# A minibinder against the urease accessory protein UreE

The target is UreE from Gammaproteobacteria, an accessory protein that helps deliver nickel to urease.

Target sequence: MIKFTHLVHHHHDEHHHNEEHAHNATELTICLTMQERTKSRLKVMLSDGSEAGLFLPRGTVLKEHDIVESDDGVQAMITAAEETVSTVYSDDLLLLAKACYHLGNRHVPLQVEAGWCRYLHDHVLDDMVQRLGLNVKVEQAKYQPEPGAYGGSSAGSHDGHHH

Starting binder, 72 residues: QLTQEEKEKETQKEVNKIMNSMKKHFNMNLEEVKKLAERWEKYKKENDVTKYTRRQLFRVLRKMYKQIKAEQ

Co-folded model of the target and the binder:
């Protein structure tokens, strides 16, 4: 069983060993949900059907397209799994901002993009957003919420504020 | 020793495992899965795939998947 122990940092140096292994690693992926990407130790399935383990430093939060590497130089790229999400599209930017505010005030991990936002599907949250005058689309999609107080936070720094 | 039929069954079991994993990792829809399986059946008629490693099987299948995506 392959054990992935560290992230590979992208580097422009032409003599970097990771360039040789990165070519091979682009063929293998690890498909993870948002919650799985926050775990430092996890049993995972590679895209070729083999089992592997994540044994990363505590506090590591994986992002889509991150490359993890084993001590033996095997690489795999992280992909975001599709999850059941609620997506809110709106051309009314003020209304969308209000929705993001109320969702954030409830500590909902939220993906925020130009013209839309996304959270894990929850009928109570959907109802609240609909009451604001927005339409909610329940779908299978990638979910990459903003780093923040407990849900999918990266860098363990001073960003732990809540409402 | 395994017969050729037994080797082919073992290889197909491995291929099915790889295809199931690819379906998840590449978010393949039903049509894409059917096209991939169809290309695989044609490929194995022209190639002795019972000698392939898992990584070699994966590389062939992944190349076929890329071709399927490029045609869409």
């Amino acid at each position: 069983m392959i054990k992935f122990t560290h992230l590979v940092h992208h580097h422009h140096d032409e003599h970097h060993h990771n360039e040789e292994h990165a070519h091979n690693a682009t063929e293998l992926t690890i498909c993870l949900t948002m919650q799985e990407r926050t775990k430092s130790r996890l049993k995972v399935m590679l895209s070729d059907g083999s089992e592997a383990g994540l044994f990363l430093p505590r506090g590591t939060v994986l992002k889509e397209h991150d490359i993890v590497e084993s001590d033996d130089g095997v690489q795999a790229m992280i992909t975001a799994a599709e999850e059941t999400v609620s997506t809110v599209y709106s051309d009314d930017l003020l209304l969308l901002a209000k929705a993001c505010y109320h969702l954030g005030n409830r500590h909902v991990p939220l993906q925020v993009e130009a013209g839309w936002c996304r959270y894990l599907h929850d009928h109570v949250l959907d109802d609240m957003v609909q009451r604001l005058g927005l339409n909610v689309k329940v779908e299978q999609a990638k979910y990459q919420p903003e780093p923040g107080a407990y849900g999918g936070s990266s860098a363990g720094s001073h960003d732990g504020h809540h409402h | 020793q395994l017969t050729q039929e037994e080797k082919e069954k073992e290889t197909q079991k491995e291929v099915n495992k790889i295809m199931n994993s690819m379906k998840k990792h590449f978010n393949m829809n039903l049509e894409e899965v059917k096209k991939l399986a169809e290309r695989w059946e044609k490929y194995k008629k022209e190639n002795d795939v019972t000698k392939y490693t898992r990584r070699q099987l994966f590389r062939v299948l992944r190349k076929m998947y890329k071709q399927i995506k490029a045609e869409q």

The site on the target covers E27 to C31, M45 to S50 and T79 to E82, a mix of strands and loops that includes the acidic E27, D48 and E82. The binder faces it with helix 1, the following loop and helix 3. All structures and effects on binding described here come from computation, not experiment.

## Helix 3 and the acidic loops

Problem: What follows from changing R to S at position 59, in helix 3?

Solution: By the model, the design is less likely to bind. Binder R59 rests against target E27 in a salt bridge, which a short, neutral serine cannot form. The variant has no reliable pose, so that explanation is an inference, and the starting design stays.

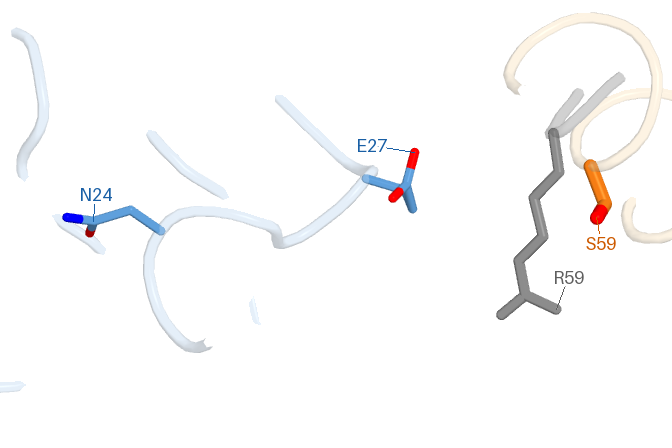
R to S at position 59 near target N24 and E27, with the old side chain gray, the new one orange and target residues blue. These views use one predicted model apiece and draw its polar contacts as dashes; only those that persist from model to model count as bonds in the text.

Problem: How does R to K at position 55, also in helix 3, fare?

Solution: Predicted binding becomes less likely, and the substitution is dropped. Binder R55 lies against target L28 and pairs with D48. Lysine keeps the charge but may miss the reach and flat shape of arginine's tip; its placement is uncertain.

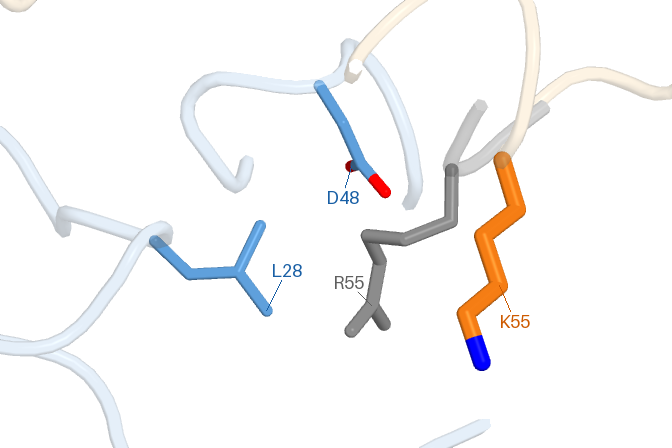
R to K at position 55, with target L28 and D48.

## Helix 1 and the target's backbone

Problem: What is the effect of H to A at position 25, in helix 1?

Solution: The model finds this variant less likely to bind, so it is set aside. Binder H25 hydrogen-bonds to the backbone of target T29 and M45 and to the T29 side chain, while touching I30, C31, L46 and S47. Alanine's methyl group cannot make such bonds, which may be why no dependable pose emerges.

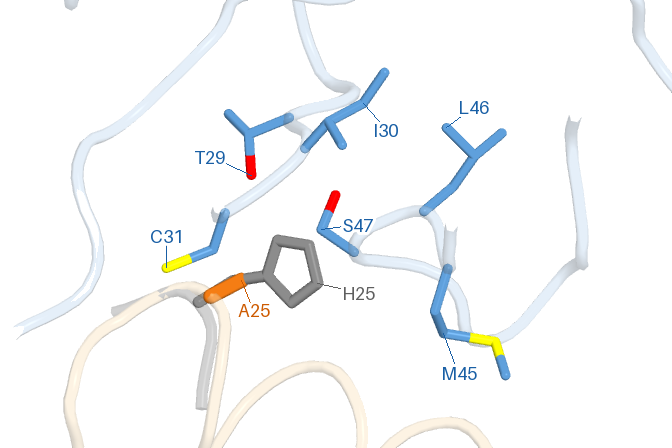
H to A at position 25, with target T29 to C31 and M45 to S47.

Problem: What happens with S to P at position 21, in helix 1?

Solution: Binding is far less likely by the model, and serine stays. Binder S21 hydrogen-bonds to the backbone of target L46, S47 and G49. Proline, which leaves the pose unresolved, probably crowds this close approach and distorts the helix.

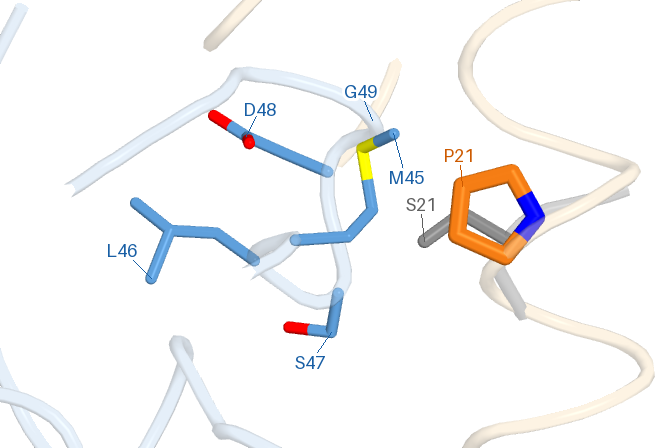
S to P at position 21, laid onto the earlier pose, with target M45 to G49.

## The surface around target S47 and D48

Problem: What comes of pairing F to I at position 58 with R to W at position 59?

Solution: The pair is predicted to be much less likely to bind and is discarded. Binder F58, in helix 3, lies across target E27, L28, S47 and D48. Isoleucine lacks its broad ring, and tryptophan cannot replace the R59 salt bridge to target E27. No trustworthy pose results, and either substitution could be responsible.

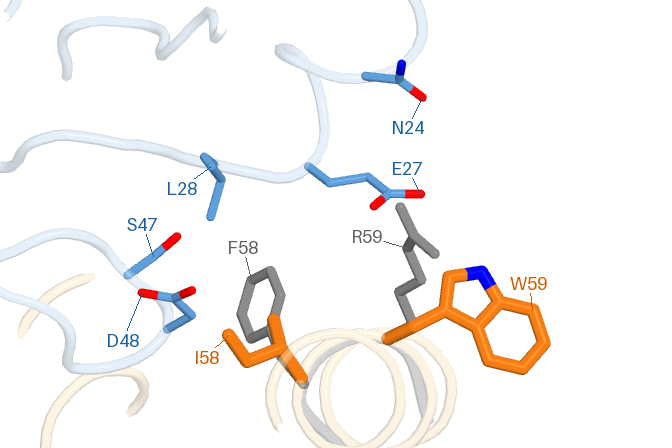
F to I at position 58 and R to W at position 59, laid onto the earlier pose, with target N24, E27, L28, S47 and D48.

Problem: How does F to Q at position 58 do on its own?

Solution: The computed likelihood of binding falls sharply, so phenylalanine remains. Glutamine offers hydrogen bonds but no ring to spread over target E27, L28, S47 and D48. The model cannot place this variant with confidence, suggesting that polarity does not make up for lost shape.

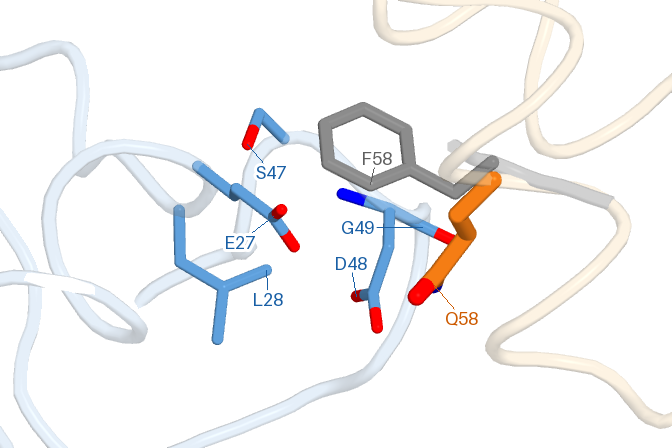
F to Q at position 58, laid onto the earlier pose, with target E27, L28 and S47 to G49.

Problem: What does H to T at position 25 do?

Solution: It makes the design far less likely to bind, by the model, and is not kept. Threonine is polar, but probably too short to bridge the backbone of target T29 and M45 as histidine does, and its early branch suits helices poorly. Its own contacts are uncertain.

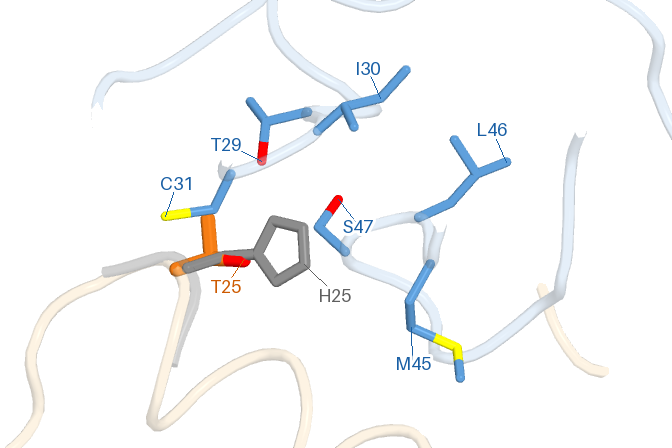
H to T at position 25, with target T29 to C31 and M45 to S47.

Problem: What if K to F at position 17 accompanies R to I at position 59?

Solution: Modelled binding is much less likely, and neither is retained. Binder K17, in helix 1, only grazes target G49, whereas R59 pairs with target E27. Both substitutions remove positive charge facing an acidic site, but the pose is unreliable and their effects cannot be separated.

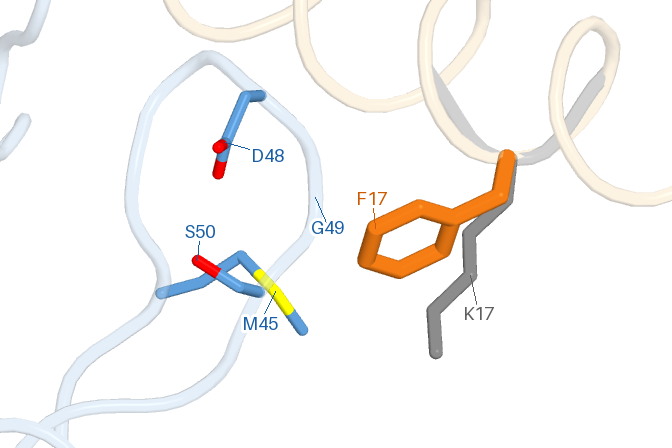
K to F at position 17, laid onto the earlier pose, with target M45 and D48 to S50.

Problem: Where does I to H at position 18, in helix 1, lead?

Solution: It leads to a design far less likely to bind in the model, so isoleucine stays. Binder I18 merely brushes target S47 and D48, and the variant has no settled pose. These contacts do not explain so large a loss; the polar ring might disturb the binder's own packing.

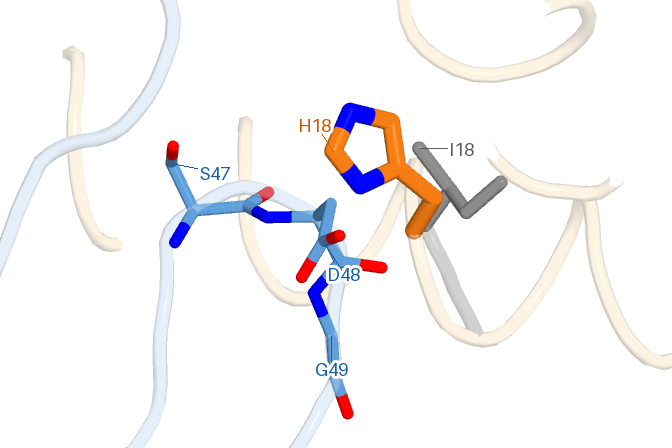
I to H at position 18, laid onto the earlier pose, with target S47 to G49.

Problem: What results from F to Y at position 58?

Solution: The design is far more likely to bind, by the model, and becomes the best design so far. Binder Y58 keeps the ring against target E27, L28, S47 and D48, and adds hydrogen bonds to S47 and the E27 backbone. Binder I18 also settles against target D48. The gain probably comes from a hydroxyl that finds polar partners without sacrificing the ring's fit.

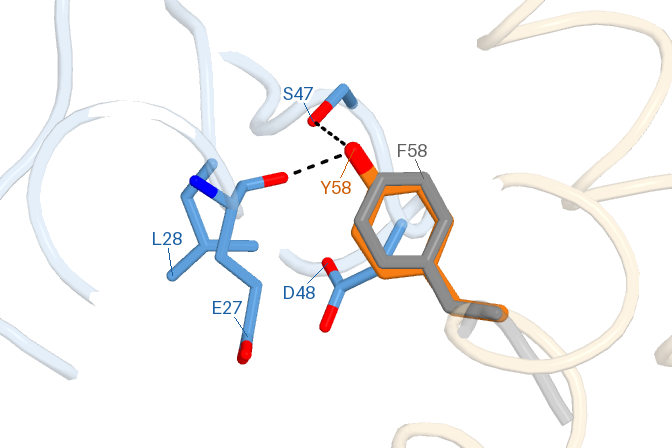
F to Y at position 58, with target E27, L28, S47 and D48.

## The strands and the loop between target L46 and S50

Problem: With binder Y58 in place, how does H to L at position 25 fare?

Solution: The model rates it much less likely to bind, and it is dropped. Binder H25 still hydrogen-bonds to the backbone of target T29 and M45. Leucine supplies bulk but would leave those polar groups without a partner, a plausible reason for its ill-defined pose.

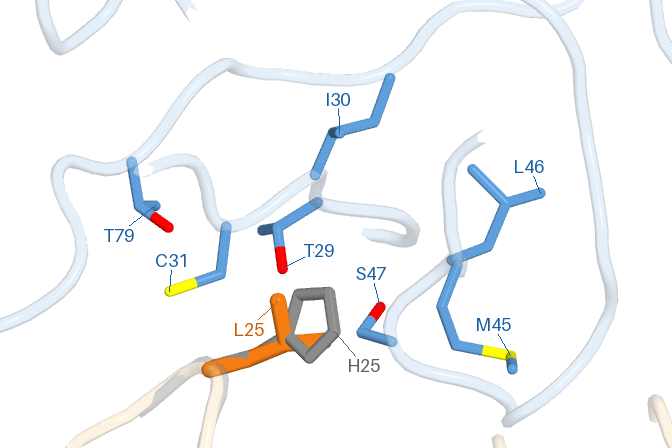
H to L at position 25, laid onto the earlier pose, with target T29 to C31, M45 to S47 and T79.

Problem: What do I to L at position 18 and R to N at position 54 do together?

Solution: Predicted binding is far less likely, so both are left behind. Binder L18 touches target D48 just as isoleucine does. In helix 3, R54 rests on target D48 and hydrogen-bonds to the G49 backbone, while the shorter, neutral N54 scarcely reaches D48. That points toward position 54, though neither substitution is tested alone.

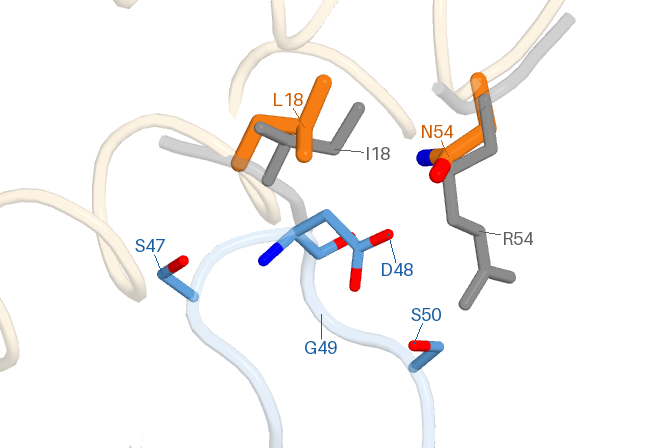
I to L at position 18 and R to N at position 54, with target S47 to S50.

Problem: What is the result of Y to I at position 58?

Solution: The variant is much less likely to bind, by the model, and tyrosine stays. Isoleucine has neither the ring that covers target E27, L28, S47 and D48 nor the hydroxyl for S47 and the E27 backbone. As with glutamine, no firm pose appears, consistent with a need for an aromatic side chain.

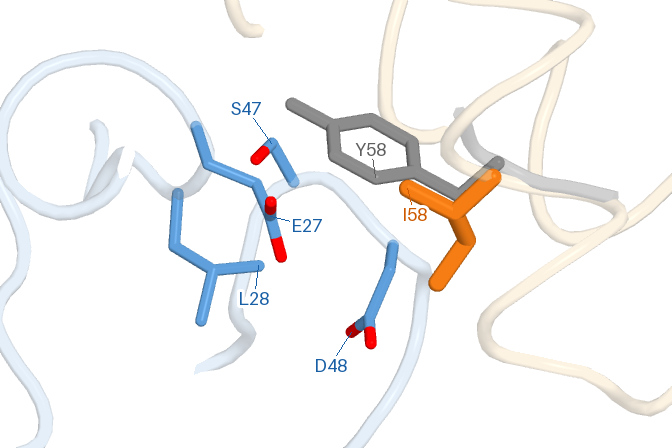
Y to I at position 58, laid onto the earlier pose, with target E27, L28, S47 and D48.

Problem: How does S to G at position 21 combine with H to N at position 25?

Solution: The pair is predicted to be more likely to bind and is carried into the best design so far. Binder G21 gives up serine's hydrogen bonds to the backbone of target L46 and S47, only skimming that stretch. Binder N25 bonds to the backbone of target C31, M45 and L46, where histidine reaches T29 and M45.

Elsewhere, binder M22 forms a backbone-to-backbone hydrogen bond with target S47, and binder F26 meets S47 too. The salt bridge to target D48 passes from binder R55 to R54, and binder N27 eases off target E82. Smaller residues may let helix 1 sit closer, but neither substitution can be credited alone.

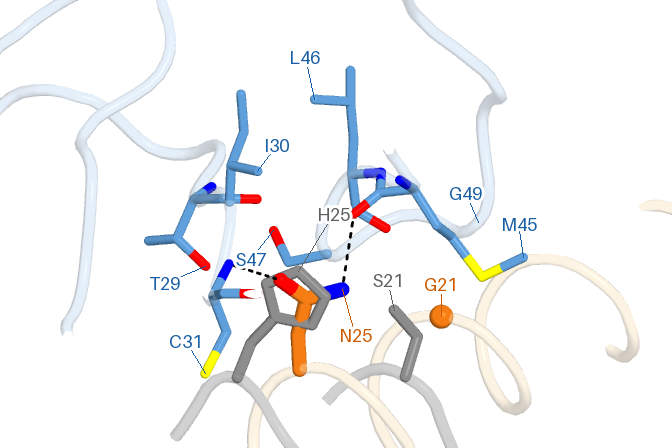
S to G at position 21 and H to N at position 25, with target T29 to C31, M45 to S47 and G49.

Problem: What happens when K to E at position 17 joins N to K at position 25?

Solution: Binding becomes far less likely in the model, and the pair is rejected. Binder K17 now touches target G49, so glutamate would bring negative charge near target D48. Lysine at 25 seems too long to copy asparagine's bonds to the backbone of target C31, M45 and L46. Without a credible pose, the cause remains open.

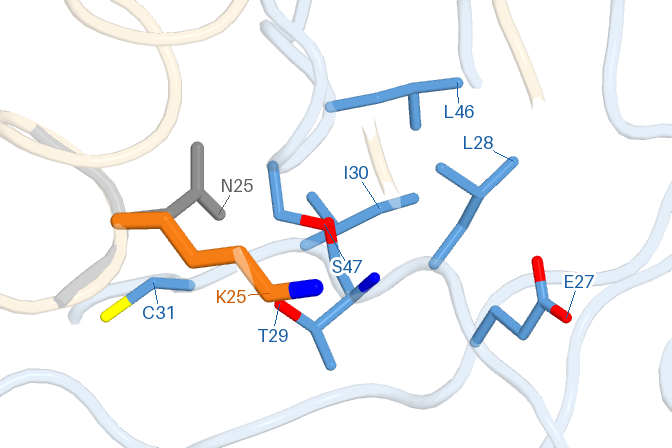
N to K at position 25, laid onto the earlier pose, with target E27 to C31, L46 and S47.

## The loop after helix 1

Problem: What does N to E at position 27, in the binder's loop, bring about?

Solution: By the model the design is more likely to bind, and the substitution is kept. Binder N27 hardly meets target E82, whereas the longer glutamate lies against target C31, A81 and E82 and hydrogen-bonds to the E82 backbone. These contacts apparently outweigh the repulsion expected from the like charge on E82.

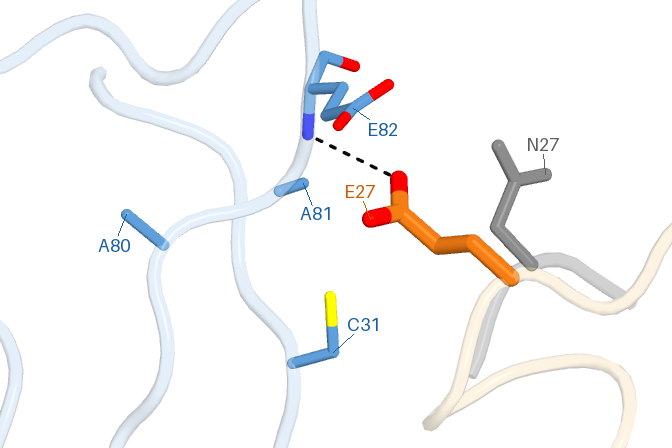
N to E at position 27, with target C31 and A80 to E82.

## What this target wants

The best design overall carries G21, N25, E27 and Y58. Its modelled interface is confident, and it is predicted to be far more likely to bind than the starting design.

Final sequence: QLTQEEKEKETQKEVNKIMNGMKKNFEMNLEEVKKLAERWEKYKKENDVTKYTRRQLYRVLRKMYKQIKAEQ

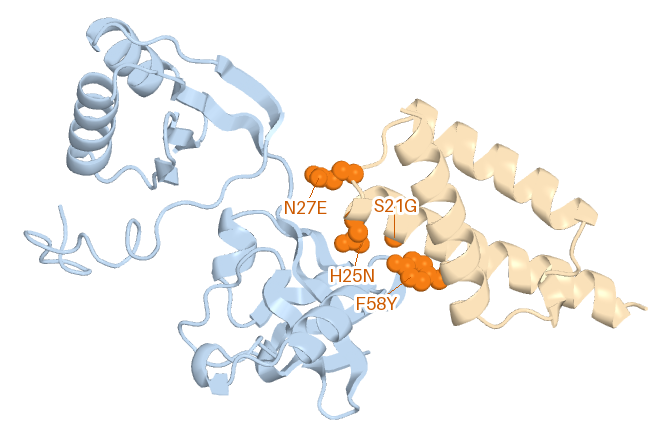
The final complex, with the target pale blue, the binder pale orange and side chains that differ from the start as orange spheres.

The predictions favor an aromatic ring at binder position 58, best of all tyrosine, whose hydroxyl can reach target S47 and the backbone of target E27. Position 25 suits a compact polar side chain able to bridge the target's backbone, with asparagine preferred when paired with glycine at 21. Glutamate at binder position 27 extends the interface to target A81 and E82. Binder R54 and R59 supply salt bridges to target D48 and E27 respectively, and I18 and R55 are worth retaining.

The predictions argue against proline at binder position 21, histidine at 18, lysine at 55, alanine, threonine or leucine at 25, isoleucine or glutamine at 58, and removing the positive charge at 59.